The target was a DUF982 domain-containing protein from Rhizobium tubonense: MQEQNRPSLIFTARKSLWRWEIKRMLSDMDWSRGIYVSTTGAEVFQLIDNTRSALKLLMNAWPVSDGRQFVNAMVLCQSVLDGQLDPDRARDAFIEAAWEANVVVRERAKSHP

The starting binder was an antibody Fv: VH: QVQLVQSGAEVKKPGSSVKVSCKASGGRISVQRISWVRQAPGQGLEWMGWINAVLEMENYAQKFQGRVIITADESSNTAYMELNSLKSEDTAVYYCAKVTMYYNLPGDKYLTFALDIWGQGTMVTVSS VL: DIVLTQTPLSLPVSLGDQASISCRSSQSLLDSNGNSFLHWYLQKPGQSPKLLIYKASNRASGVPDRFSGSGSGTDFTLKISRVEAEDLGVYFCSQSHTRRPTTFGAGTKLELK

The site was largely helical. It comprised hydrophobic side chains, including Met59, Val71, Met74 and Leu81, alongside polar Gln78 and a loop bearing Trp62 and Asp66. Binder residues are marked heavy or light, all others belong to the target, and numbering is sequential along each chain. Structures and the effects of replacements were both predicted by computation, not measured.

Step 1 combined heavy R33V with light N33R+A60Y. Heavy Arg33 had grazed Met59, light Asn33 had grazed Asp66, and light Ala60 had no lasting contact. Carrying these replacements, the Fv was probably a stronger binder, and it became the parent sequence. The pose shifted: light Arg33 lay against Asp66, though near the like-charged Arg68, and light Thr98 reached Met59. No single replacement could be credited.

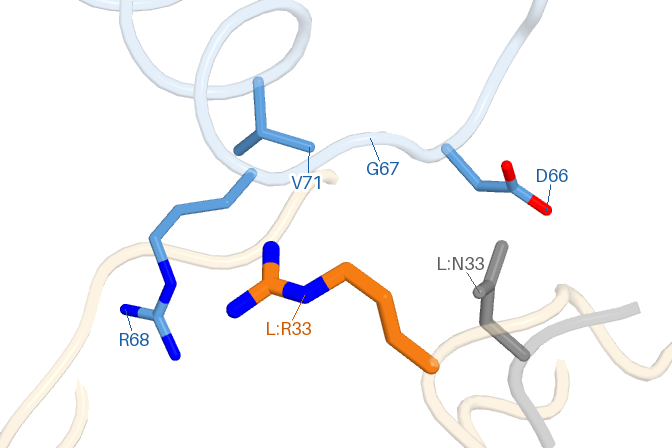
Light N33R is shown with Asp66 and Arg68, the old side chain in gray (overlaid on the new pose), the new in orange and target residues in blue. Only one of the repeated predictions is pictured each time, with dashes for its possible hydrogen bonds; only those that persist from model to model count as bonds in the text.

Step 2 introduced heavy E56Q+Y102F+D108R, whose original residues had respectively brushed Lys56, contacted Val75 and formed a salt bridge with Arg68. Binding was likely far looser. The binder moved, losing the bridge and contacts with Val75. Placing an arginine near Arg68 may have contributed through repulsion.

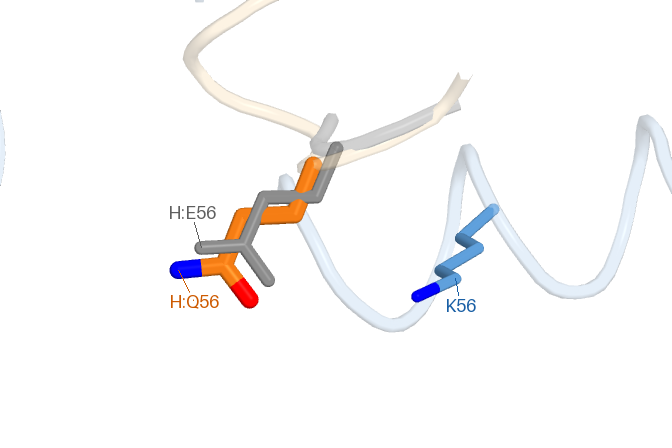
Heavy E56Q is shown beside Lys56.

Step 3, heavy N52K, replaced an asparagine with no stable target contact. Affinity was predicted to rise, and the replacement was kept. The lysine rested on Met59 and hydrogen-bonded to Gln78, suggesting that its length bridged a gap asparagine could not.

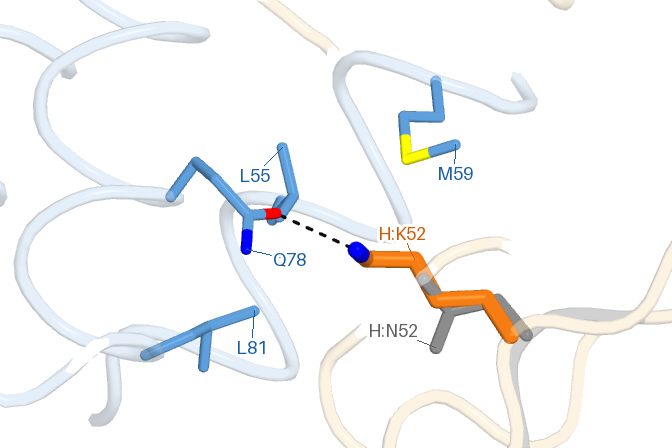
Heavy N52K is shown with Met59 and Gln78.

Step 4 joined heavy M57Q+K109D with light R33P. Heavy Met57 had contacted Lys56, Met59 and Asn60, heavy Lys109 had touched Val75, and light Arg33 had sat near Arg68. Modelling suggested much lower affinity. No reliable complex emerged, leaving the cause unresolved.

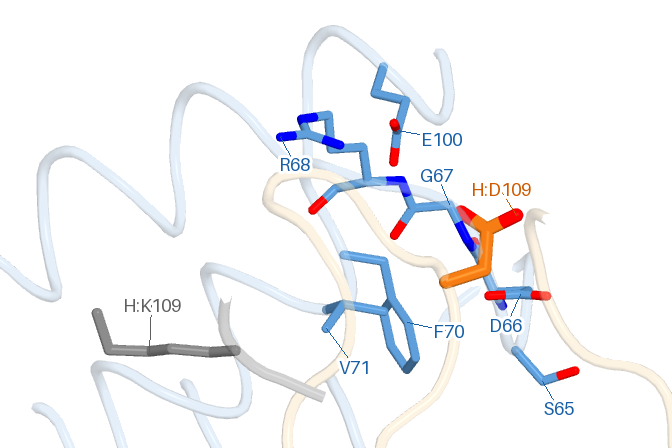
Heavy K109D is shown with Asp66, Arg68 and Val71.

In step 5, heavy L55A replaced a leucine that lay against target Arg52 and Leu55 and bonded through its backbone to Lys56. This variant probably bound far less strongly. Alanine only skimmed those residues, implying that leucine's nonpolar bulk was needed to reach them.

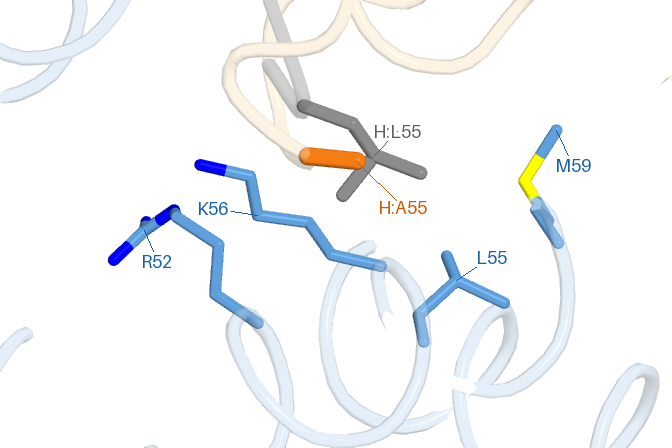
Heavy L55A is shown with target Arg52, Leu55 and Lys56.

Step 6 made heavy S30A+L55Q+Y102H. It altered the same leucine, the unengaged heavy Ser30, and heavy Tyr102, which had contacted Val75 and Gln78. The set was likely very detrimental to binding. The binder could not be placed with confidence; losing the leucine was a plausible contributor, given step 5.

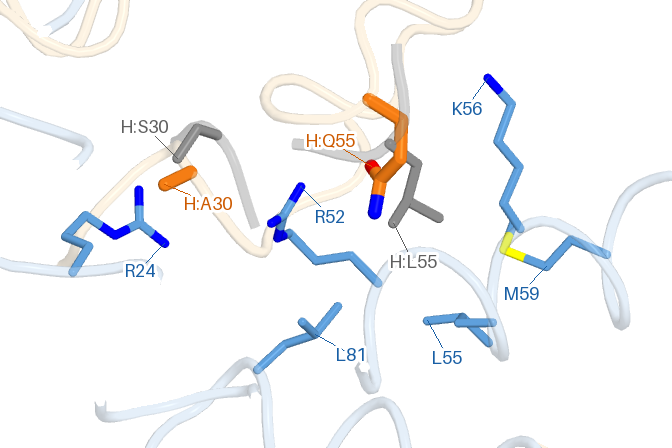
Heavy S30A+L55Q is shown with target Arg24, Arg52 and Leu55.

Step 7, heavy M57L, changed the methionine spanning Lys56, Met59 and Asn60. With it, the Fv probably bound much like the parent sequence, which was retained. Leucine kept only the Asn60 contact, so methionine's wider reach seemed dispensable.

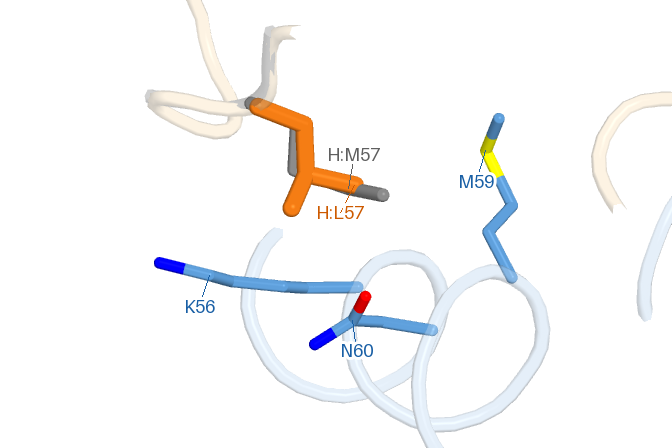
Heavy M57L is shown with Lys56, Met59 and Asn60.

Step 8 paired heavy R28Y+L111N with light R99K. Heavy Arg28 had no steady partner, heavy Leu111 had covered Phe70, Val71 and Met74, and light Arg99 had hydrogen-bonded to the backbone of Leu58, Met59, Trp62 and Val64. Binding was likely much looser, and no dependable pose was found. An amide on a hydrophobic patch, or lysine's more limited hydrogen bonding, could have been responsible.

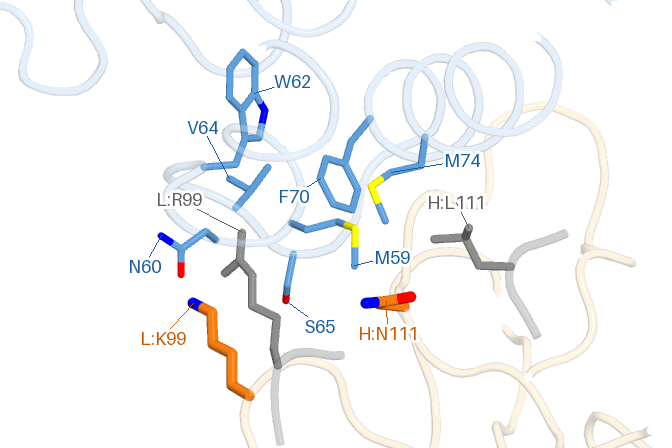
Light R99K and heavy L111N are shown with Trp62, Val64, Phe70 and Met74.

Step 9 comprised heavy V31T+M101Q and light S32E. Heavy Val31 had engaged Gln78 and Leu81, heavy Met101 had touched Gln78, and light Ser32 had hydrogen-bonded to Asp66. Affinity was expected to fall sharply. The geometry was uncertain, but added polarity and an acid beside Asp66 were possible liabilities.

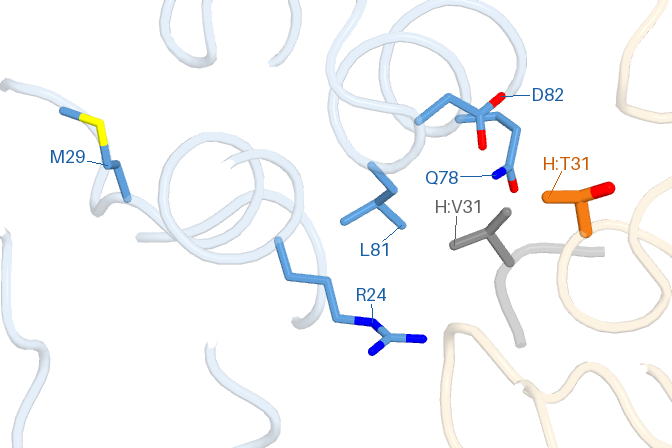
Heavy V31T is shown with Gln78, Leu81 and Asp82.

Step 10, light R99E, reversed the charge of the arginine bonded to the target backbone around Trp62. Modelling put affinity far lower than before and gave no trustworthy pose. Glutamate cannot donate hydrogen bonds to backbone carbonyls as arginine does, which probably explained the loss.

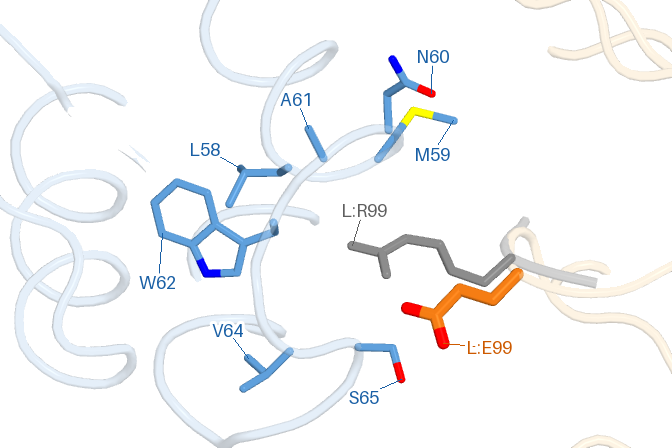
Light R99E is shown with Leu58, Met59, Trp62 and Val64.

Step 11 made heavy K52H+L55I+D108E. The lysine had engaged Met59 and Gln78, the leucine target Arg52, Leu55 and Lys56, and the aspartate Arg68. The variant probably bound far less strongly. Its placement was unresolved, although altered reach or branching may have spoiled the fit.

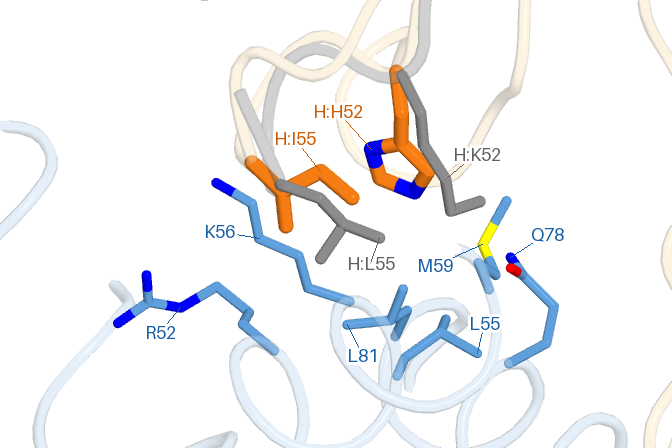
Heavy K52H+L55I is shown with target Arg52, Leu55, Met59 and Gln78.

Step 12 combined heavy V54I+Y102T with light T98L. Heavy Val54 had contacted Arg52 and Leu81, heavy Tyr102 had met Val75 and Gln78, and light Thr98 had touched Met59. The set was likely beneficial for binding and entered the parent sequence. Heavy Ile54 additionally reached Met25 and Met29, light Leu98 added Phe70 and Met74, and heavy Thr102 lay on Met74 and Val75. Together, the broader hydrophobic contacts apparently outweighed loss of the salt bridge between heavy Asp108 and Arg68.

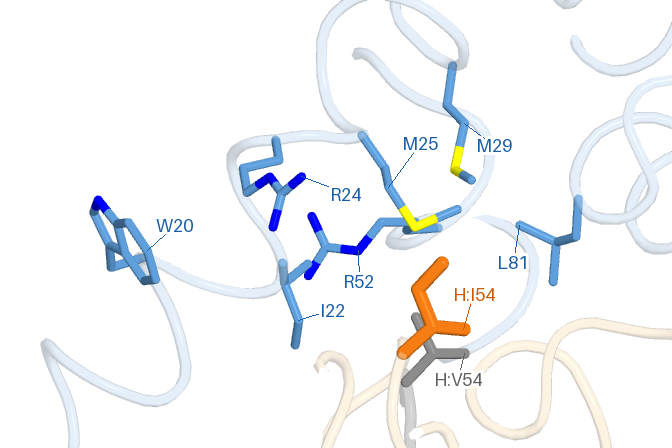
Heavy V54I is shown with Met25, Met29, Arg52 and Leu81.

Step 13, light S32F, replaced a serine bonded to Asp66 through both backbone and side chain. The resulting Fv probably bound about as well as the parent sequence, so serine stayed. Phenylalanine preserved the backbone bond and spread over Asp66, Gly67, Arg68 and Val71, perhaps offsetting the missing hydroxyl.

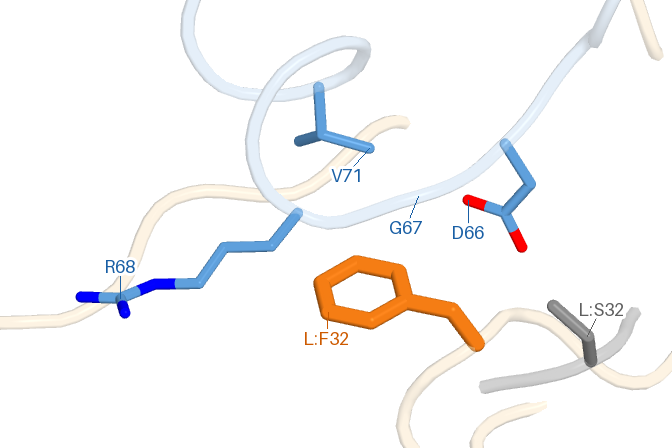
Light S32F is shown with Asp66, Gly67, Arg68 and Val71.

Step 14 joined heavy I54V+L55Y with light S32R, altering the isoleucine on Met25 and Met29, the leucine on target Arg52 and Leu55, and the serine on Asp66. Binding was likely far looser. In a shifted pose, valine missed both methionines, tyrosine lay on Lys56, Met59 and Asn60, and heavy Lys52 exchanged its Gln78 bond for one to Asn60. The bulky ring may have displaced the loop.

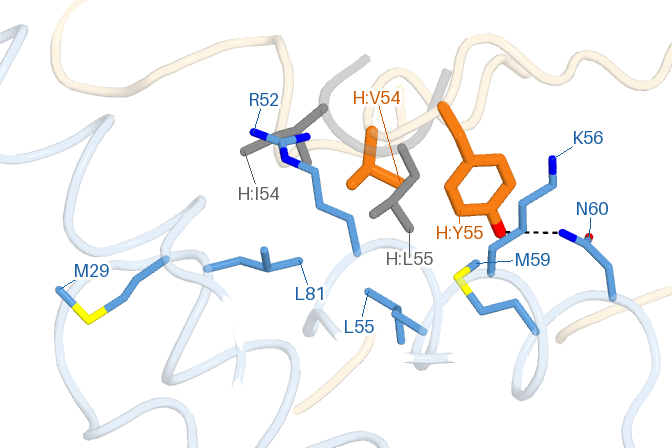
Heavy I54V+L55Y is shown with Arg52, Lys56, Met59 and Asn60.

Step 15 comprised heavy T102N+L111H and light D31E. The threonine had contacted Met74 and Val75, the leucine Phe70, Val71 and Met74, and the aspartate Asp66. Affinity was predicted to drop steeply. The pose changed and glutamate bonded to Ser65, but asparagine kept only Val75 and histidine only Val71, suggesting that these polar groups covered the helix poorly.

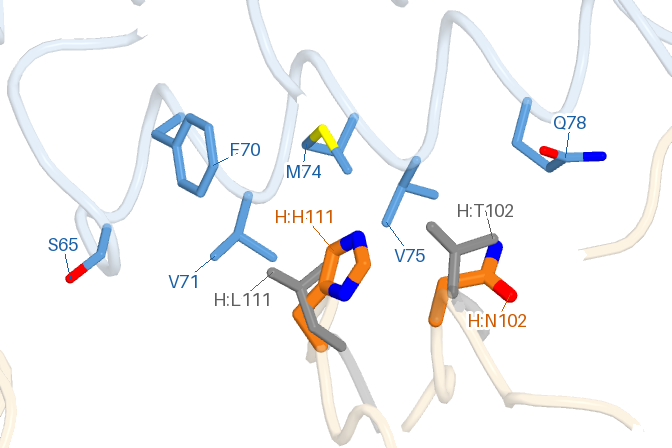
Heavy T102N+L111H is shown with Phe70, Val71, Met74 and Val75.

Step 16 paired heavy S30I+I54N with light S32I. Heavy Ser30 had grazed Met25, heavy Ile54 had contacted Met25, Met29, Arg52 and Leu81, and light Ser32 had bonded to Asp66. Modelling suggested lower affinity. The binder shifted, heavy Asn54 scarcely reached the target, and light Ile32 met Asp66 without hydrogen bonds. Either loss could have mattered.

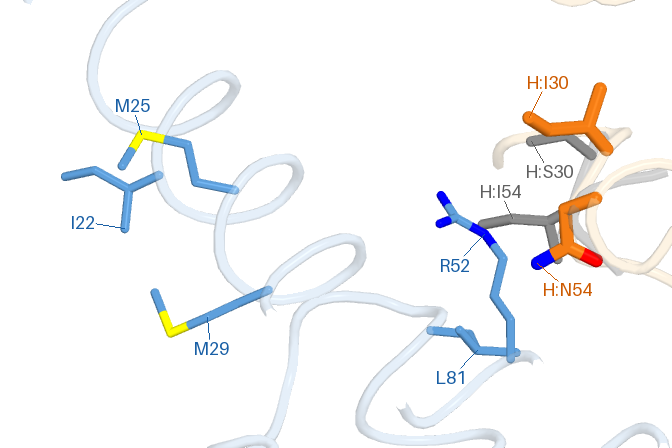
Heavy S30I+I54N is shown with Met25, Met29, Arg52 and Leu81.

Step 17 made heavy R28L+M57I+L111W. The arginine had touched Met25, the methionine Lys56 and Met59, and the leucine Phe70, Val71 and Met74. This variant probably bound much less strongly. Heavy Leu28 kept Met25, heavy Ile57 traded Met59 for Asn60, and heavy Trp111 lay on Met74 and Gln78, possibly being too large for the leucine's niche.

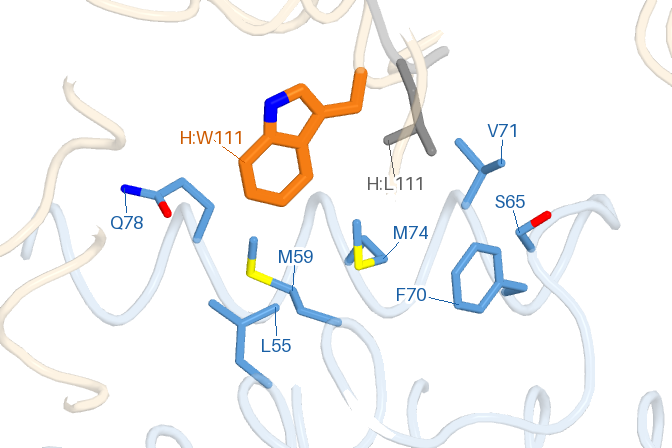
Heavy L111W is shown with Phe70, Val71, Met74 and Gln78.

The best design came from step 12, carried heavy R33V+N52K+V54I+Y102T and light N33R+A60Y+T98L, and was predicted to bind far better than the starting Fv, in a confidently modelled complex: VH: QVQLVQSGAEVKKPGSSVKVSCKASGGRISVQVISWVRQAPGQGLEWMGWIKAILEMENYAQKFQGRVIITADESSNTAYMELNSLKSEDTAVYYCAKVTMTYNLPGDKYLTFALDIWGQGTMVTVSS VL: DIVLTQTPLSLPVSLGDQASISCRSSQSLLDSRGNSFLHWYLQKPGQSPKLLIYKASNRYSGVPDRFSGSGSGTDFTLKISRVEAEDLGVYFCSQSHLRRPTTFGAGTKLELK

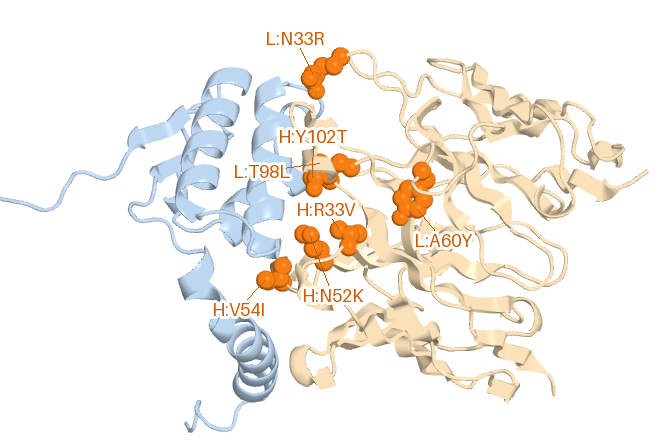
The final complex is shown with the target in pale blue, the binder in pale orange and the replaced side chains as orange spheres.

Overall, the predictions favored medium-sized aliphatic side chains on this methionine-rich surface: heavy Ile54 by Met25 and Met29, heavy Leu55 by target Arg52 and Leu55, and heavy Leu111 and light Leu98 by Phe70 and Met74. They also favored long hydrogen-bond donors, with heavy Lys52 reaching Gln78 and light Arg99 holding the backbone around Trp62. Single replacements supported heavy Lys52, heavy Leu55 and light Arg99, whereas the other preferences rested on combinations. Heavy position 57 tolerated leucine, and light position 32 phenylalanine. The predictions disfavored truncating heavy Leu55, making light position 99 acidic and, less certainly, placing polar groups at heavy positions 54, 55 and 111 or large rings at the latter two.